The target was a septal ring lytic transglycosylase of the RlpA family from a Candidatus Competibacteraceae bacterium, possibly a single domain of that protein. The site in question consisted largely of loops, bordered by strand and helical segments, and mixed nonpolar with charged side chains.

Target sequence: MKLPRSWRLHVLIIAALLITGTPVEVTLKPKVLKTQIGTATYYAKRFHGRTTASGVKFSQNALMAAHHHWPFGTIVRVINRKNKRTVRVRIVDRLARRSKAIIDLSRKAARELRFLRTGQGRVPVRLEVLKWGETLISPFLRGEAPAFRTGRESASPVGRLSL

The starting design was a helical minibinder of 87 residues: SEEERERIAEKVLKFFEEFRKNFEDVAKNPKDKHDREYVEGQYDIFQYFYKKYTERFKDNPRFQRKMKRIKRKFDRRMKEFKRRYGR

Modelled complex:
């Protein structure tokens, strides 16, 4: 019985996993749900341990970030456009509407992108949403109203870089 | 239980109605680029969760009908938004 060409590709992928032991997740690129281009900054040290807009405590040692309006819990791949390094971060906080940055990063994330303690503390990035955060609906299922913050209310997020 | 599942389905419908109202409020009169990016992002988020919850409750015809009605309103508003403020 001859297999279709598409089935032969599937068979080859499965066989490669059995031989090498490599998980399928390692070899597959996640679907990119949305992109955004702009500037990244990072949090000043004093914001470590402060409560973020999502209610979690901010940690400079975790891969955490602030965004203007993406749901809390959203997983974002940040690509440093100067050196092509990447890091995955979780959105836990809000940027102020007046901020010109599109994302504010923990120092761990800035270090992995190799722009921590560089000149202006800023770097051009591309953001790629890999998974939307579900924290938008979860409070509502518990009888709580979700926060649909847009920045129109002049929100003042905790943990933004103040330089 | 079936009663708990129906209760959850009703809460999800109420959430999507509030989501739609919030989306439309900004989409009708976006003030700046941040508002326009918000509208585009929320439409993508709606489509993602619409697919998820219509699959979860695929055996609930009332849920399907109400969600389709909500989707039509989202799509109509987004189409109008793109015509006025988009490409």
């Amino acid at each position: 019985m001859k297999l279709p060409r598409s089935w032969r590709l599937h068979v080859l992928i499965i066989a490669a996993l059995l031989i090498t032991g490599t998980p399928v997740e390692v070899t597959l690129k996640p679907k990119v749900l949305k992109t955004q281009i702009g500037t990244a900054t990072y949090y000043a040290k004093r914001f470590h341990g402060r409560t973020t807009a999502s209610g979690v405590k901010f940690s400079q040692n975790a891969l955490m970030a602030a965004h203007h309006h993406w749901p809390f819990g959203t997983i974002v791949r940040v690509i440093n456009r100067k050196n092509k390094r990447t890091v995955r971060v979780r959105i836990v906080d809000r940027l102020a509407r007046r901020s010109k940055a599109i994302i504010d990063l923990s120092r761990k994330a800035a270090r992995e992108l190799r722009f921590l303690r560089t000149g202006q503390g800023r770097v051009p990035v591309r953001l790629e949403v890999l998974k939307w955060g579900e924290t938008l609906i979860s409070p509502f299922l518990r009888g709580e109203a979700p926060a649909f913050r847009t920045g129109r209310e002049s929100a003042s997020p905790v943990g933004r870089l103040s330089l | 239980s079936e009663e708990e599942r129906e209760r959850i389905a009703e809460k999800v419908l109420k959430f999507f109605e509030e989501f739609r109202k919030n989306f439309e409020d900004v989409a009708k009169n976006p003030k700046d680029k941040h508002d326009r990016e918000y509208v585009e992002g929320q439409y993508d988020i709606f489509q993602y969760f619409y697919k998820k919850y219509t699959e979860r409750f695929k055996d609930n015809p009332r849920f399907q009908r109400k969600m389709k009605r909500i989707k039509r309103k989202f799509d109509r508003r987004m189409k109008e938004f793109k015509r006025r403020y988009g490409r």

All structures and binding effects described here, however credible, were computed and not measured. Each round mutated the running best and was judged against it.

Round 1 introduced D35E/E37N/F49E into the binder's second helix. The starting design could not be placed reliably on the target, so the old residues had no assignable partners. The variant ranked lower. Its placement was equally uncertain, leaving no structural explanation.

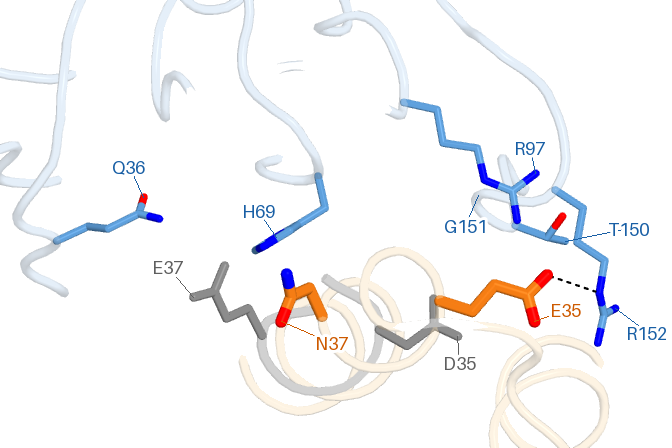
The binder's D35E and E37N near target Q36, H69, R97 and R152, with old side chains gray, new ones orange and target residues blue. Throughout, dashed lines are the polar contacts of just the one model drawn; the text follows the consensus of the predictions, so the two can differ.

Round 2 tried F15I in the first helix, where the phenylalanine likewise had no established contacts. The ranking was essentially unchanged, and the mutation was not kept. The variant did settle into a defined pose, with I15 against target L136, I137 and F140, which suggested a nonpolar patch within reach of this helix.

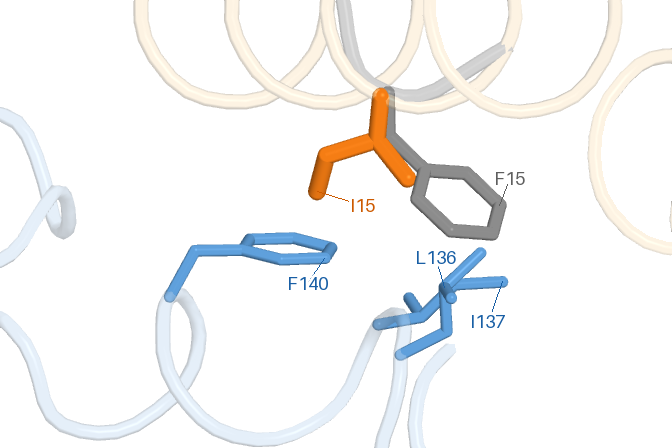
F15I beside target L136, I137 and F140, with the old binder laid onto the new pose.

In round 3, E37P/Y53R replaced two second-helix residues whose partners were still unknown. The pair was predicted to impair binding. No dependable pose emerged. Proline lacks the amide hydrogen that a helix uses for hydrogen bonding and may have disturbed the fold, but its effect could not be separated from the arginine's.

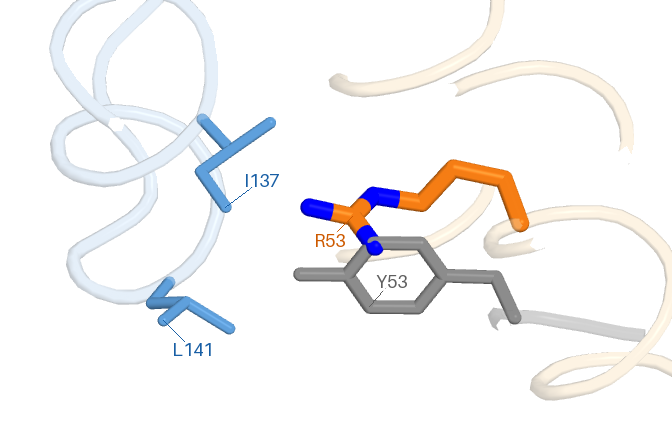
Y53R near target I137 and L141.

Round 4 combined K14Y in the first helix with D35N/Y48Q in the second, again at positions without known contacts. The result was a predicted loss. The complex remained too uncertain to show why, and the starting design stayed the running best.

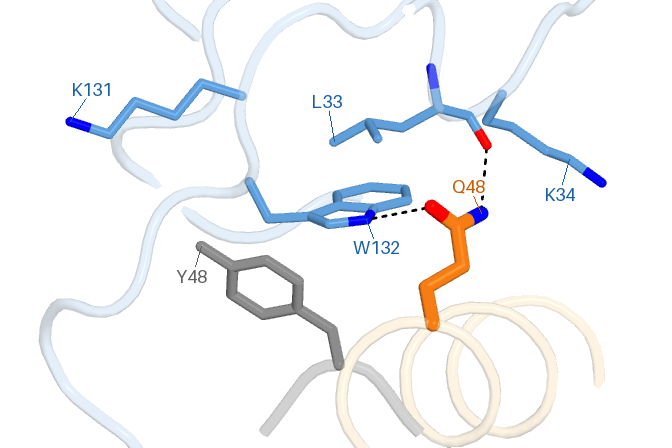
Y48Q near target L33, K34, K131 and W132.

Round 5 tested H34L, near the beginning of the second helix, where the histidine had no assignable partner. The modelled interface improved, and this variant became the running best. The binder now adopted a defined pose, with L34 resting on target H68 and R97. Leucine favors helices and can cover both a histidine ring and the hydrocarbon stem of an arginine, which probably accounted for the benefit.

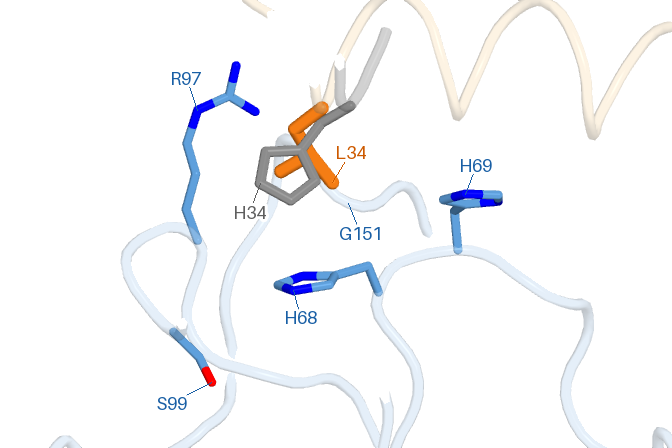
H34L among target H68, H69 and R97.

Round 6 applied K11E/D32E/L34I. The binder's K11 had touched target L141, its loop residue D32 had formed a salt bridge with target R97, and its L34 had lain against target H68 and R97. The variant ranked lower and lost its defined pose. A reversed charge, a longer acid and a side chain branched closer to the backbone were all possible causes.

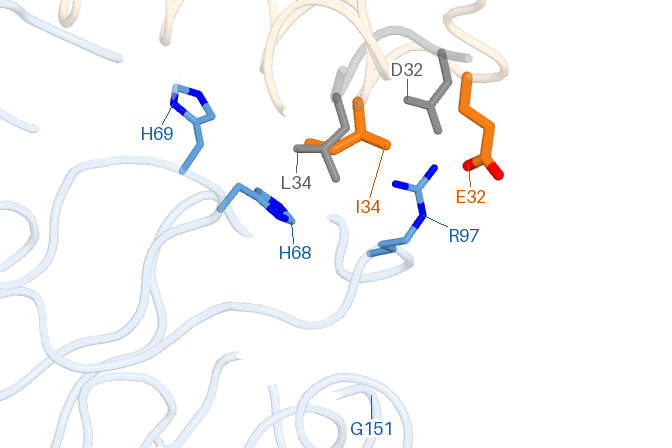
L34I and D32E near target H68, H69 and R97.

Round 7 made the mutation R77I in the third helix, where the arginine had no persistent contact with the target. Predicted binding stayed about level. Isoleucine found no partner either, as suited a position away from the interface, and it was not adopted.

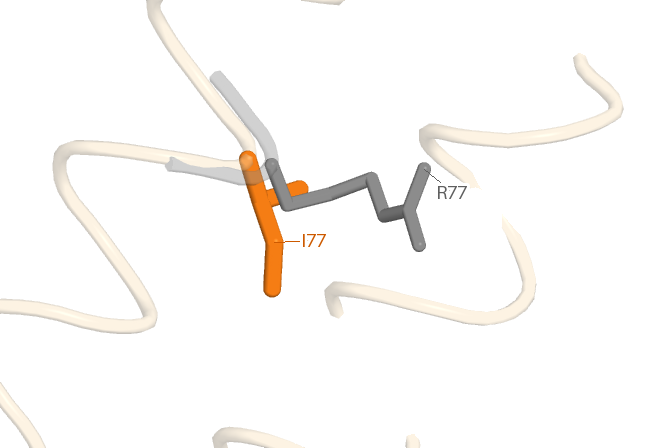
R77I, with no target residue close enough to be drawn.

Round 8 examined Y48D, replacing a second-helix tyrosine that had leaned on target L33 and W132. A large predicted loss followed, and the binder could no longer be positioned with confidence. Aspartate presumably withdrew a broad ring from these nonpolar neighbors and put a charge in its place. The earlier loss with Y48Q, though mixed with other mutations, was consistent with a need for the ring.

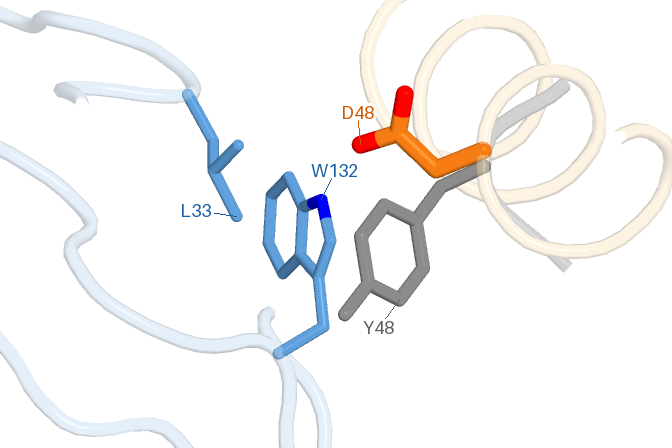
Y48D beside target L33 and W132, with the variant laid onto the earlier design's pose.

Round 9 paired E18F in the first helix with D44S in the second. The glutamate had touched target F148, and the aspartate had formed a salt bridge with target K34. The modelled interface improved greatly, and both mutations entered the running best. F18 met target F140 as well as F148, while S44 hydrogen-bonded to the backbone of target L33 and to target W132, against which it also nestled. The binder's E37 gained a salt bridge with target K34 and a contact with Q36. An aromatic ring probably suited the two phenylalanines better than an acid had, and the target lysine had found another partner, but neither mutation was tested alone.

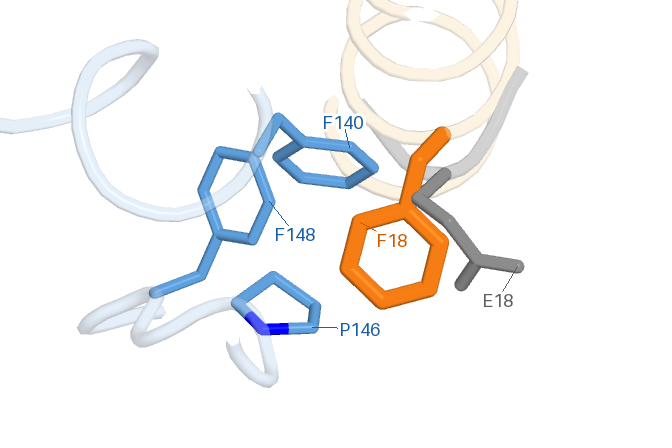
E18F beside target F140, P146 and F148.

Round 10 brought F15I/L34M. By then the binder's F15 lay against target L136, I137, F140 and F148, and its L34 still covered target H68 and R97. The variant was far inferior by the score and had no reliable placement. F15I had been neutral in the starting design, so either methionine was responsible or the phenylalanine mattered more once the interface had formed around it.

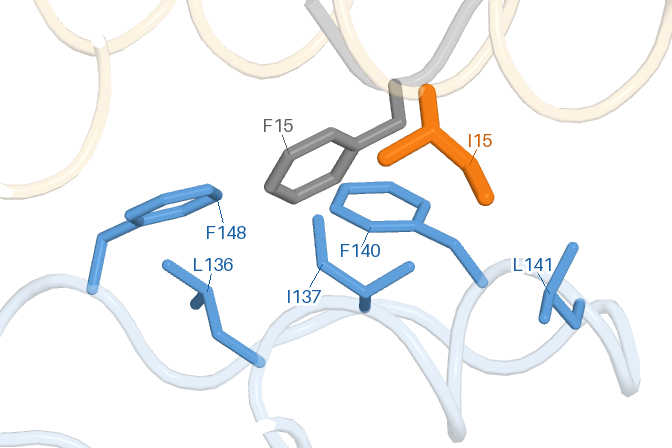
F15I amid target L136, I137, F140 and F148.

In round 11, the mutations were F15N/Q42H/K52H. Besides the nonpolar contacts of F15, the binder's Q42 had grazed target L136 and its K52 had formed a salt bridge with target E134. The combination was predicted to impair binding severely, and the pose became indeterminate. A polar amide in a greasy patch and a mostly uncharged histidine opposite a glutamate could both have contributed.

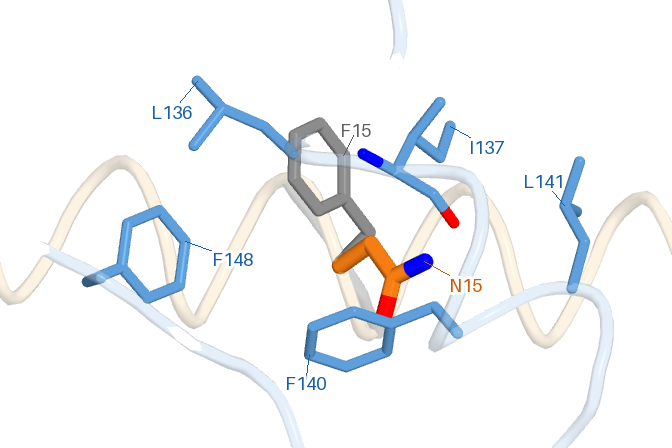
F15N near target L136, I137, F140 and F148, with the variant laid onto the earlier design's pose.

Round 12 substituted F19M at a first-helix position with no lasting target contact. The ranking hardly moved, and the running best was retained. Methionine also stayed clear of the target, and although the neighboring F18 lost touch with target F148, this carried no evident cost.

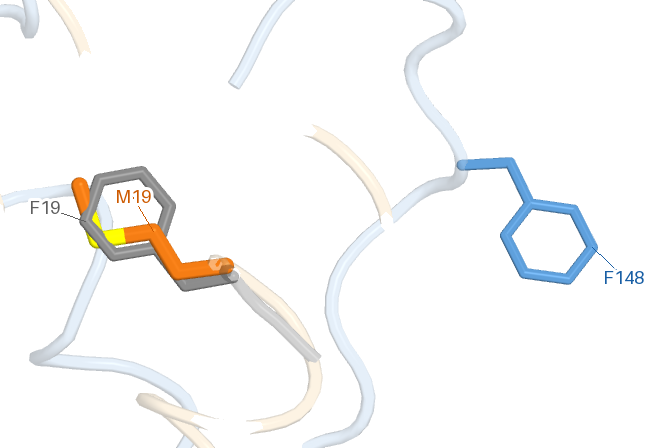
F19M near target F148.

Round 13 introduced G41S/I45M/R62Y. In the second helix, G41 had only brushed target K34 and W132, while I45 had contacted target P71 and W132. R62, in the third helix, had no steady partner. The variant ranked higher, and all three mutations were carried forward. S41 hydrogen-bonded to target W70, and M45 kept the isoleucine's contacts while also reaching target L136. Y62 remained off the interface. The added hydroxyl and the longer, flexible methionine were the likelier contributors, although their shares were unresolved.

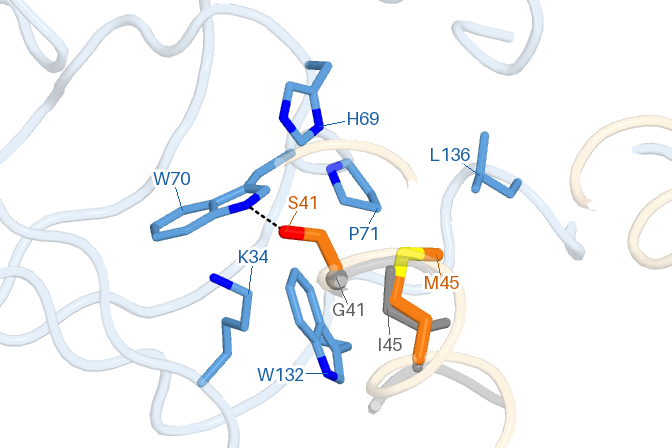
I45M and G41S among target K34, W70, P71, W132 and L136.

Round 14 tested L34F/E37L/F49L. L34 had rested on target H68 and R97, and F49 on target W132 and E134. E37 had formed a salt bridge with target K34, touched Q36 and hydrogen-bonded to H69. The modelled interface deteriorated sharply. L37 retained only a faint contact with target H69, and L49 kept E134 but lost W132. Some contacts were added: the binder's F34 and S41 engaged target H69, and its K52 and Y53 made new contacts with target E134. These apparently could not make up for the missing polar network and aromatic contact.

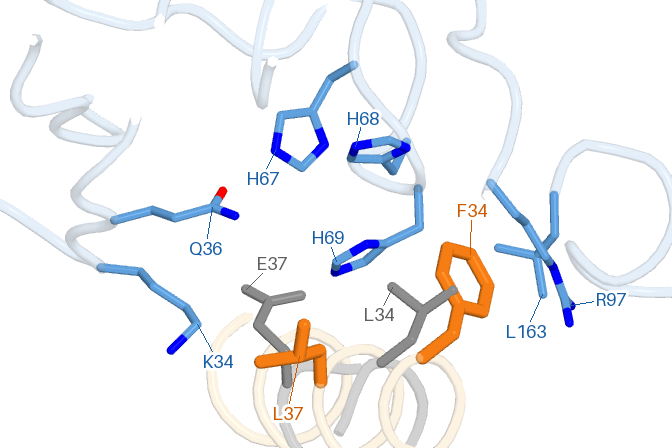
L34F and E37L near target K34, Q36, H68, H69 and R97.

Round 15 applied D35Q/E37Y. The binder's D35 had formed salt bridges with target R97, R152 and R160, and its E37 had engaged target K34, Q36 and H69. This variant ranked far lower, with no trustworthy pose. Removing both negative charges from a strongly basic surface was the probable reason.

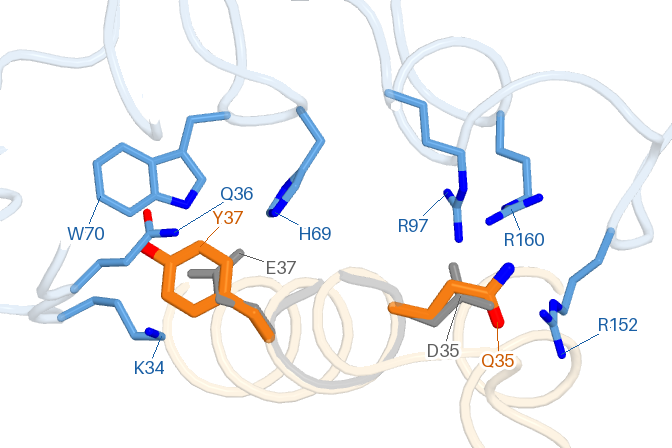
E37Y and D35Q near target K34, H69, R97, R152 and R160, with the variant laid onto the earlier design's pose.

Round 16 combined I8Y/E37D/E40N. The binder's I8 and E40 had made only glancing contacts, with target L141 and K34 respectively, while E37 held its usual partners. The outcome was a large predicted loss. Y8 settled against target L141 and N40 stayed marginal, but D37 lost the salt bridge and the hydrogen bond, merely skimming target Q36 and H69. Aspartate kept the charge yet seemed too short to deliver it, though the other mutations may have shared in the loss.

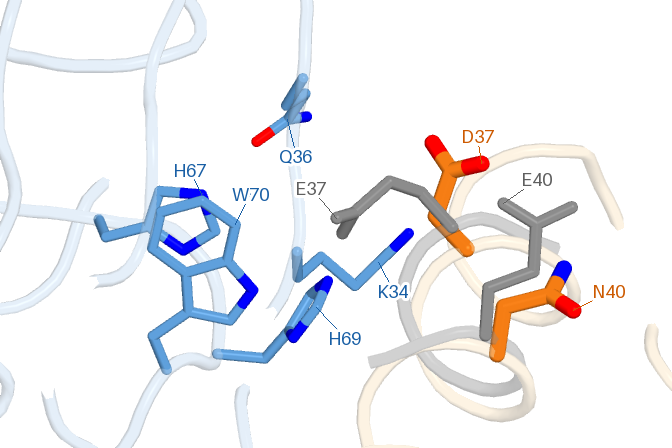
E37D and E40N near target K34, Q36 and H69.

Round 17 made K11Y/F15T in the first helix. K11 had lain along target F140 and L141 and hydrogen-bonded to the backbone of L141, while F15 had contacted target L136, I137 and F140. The variant was inferior by the score. The pose shifted, Y11 found no stable partner, T15 kept only L136, and the binder's K14 came away from target F140. Together the mutations appeared to loosen this helix from the nonpolar patch.

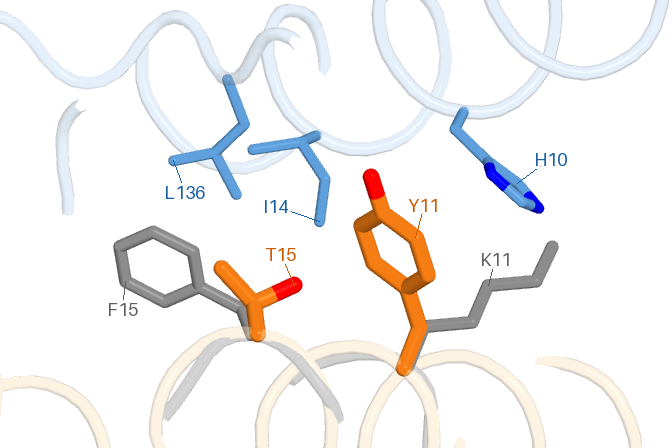
K11Y and F15T with target H10, I14 and L136, the old binder laid onto the new pose.

The best design overall was therefore that of round 13, carrying E18F/H34L/G41S/D44S/I45M/R62Y. It ranked far higher than the start, and its interface was predicted with confidence.

Final sequence: SEEERERIAEKVLKFFEFFRKNFEDVAKNPKDKLDREYVESQYSMFQYFYKKYTERFKDNPYFQRKMKRIKRKFDRRMKEFKRRYGR

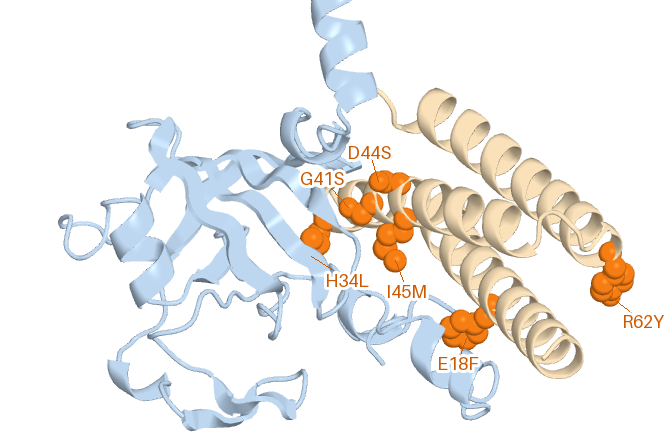
The whole final complex, with the target pale blue, the binder pale orange and the side chains that differ from the start as orange spheres.

The predictions favored a binder that met the target with its first two helices. On the first, they favored large nonpolar side chains, F15 and F18, over the target patch around L136, I137, F140 and F148, with K11 reaching the backbone of target L141. On the second, they favored L34 against target H68 and R97, and Y48 against target L33 and W132, the two preferences supported by single mutations. The binder's M45 and F49 added nonpolar cover around target W132, while small hydroxyl side chains at 41 and 44 supplied hydrogen bonds to target W70, W132 and the L33 backbone.

The favored charges were complementary: binder D32 facing target R97, D35 facing the arginine cluster, a full-length glutamate at 37 reaching target K34, and K52 opposite target E134. The clearest thing to avoid was aspartate at binder position 48. On the weaker evidence of combined mutations, the predictions also disfavored small polar residues at 15, replacement of the leucine at 34 or the phenylalanine at 49, and removal or resizing of the acids at 35 and 37. The substitutions tried at 19 and 77, away from the interface, made little predicted difference.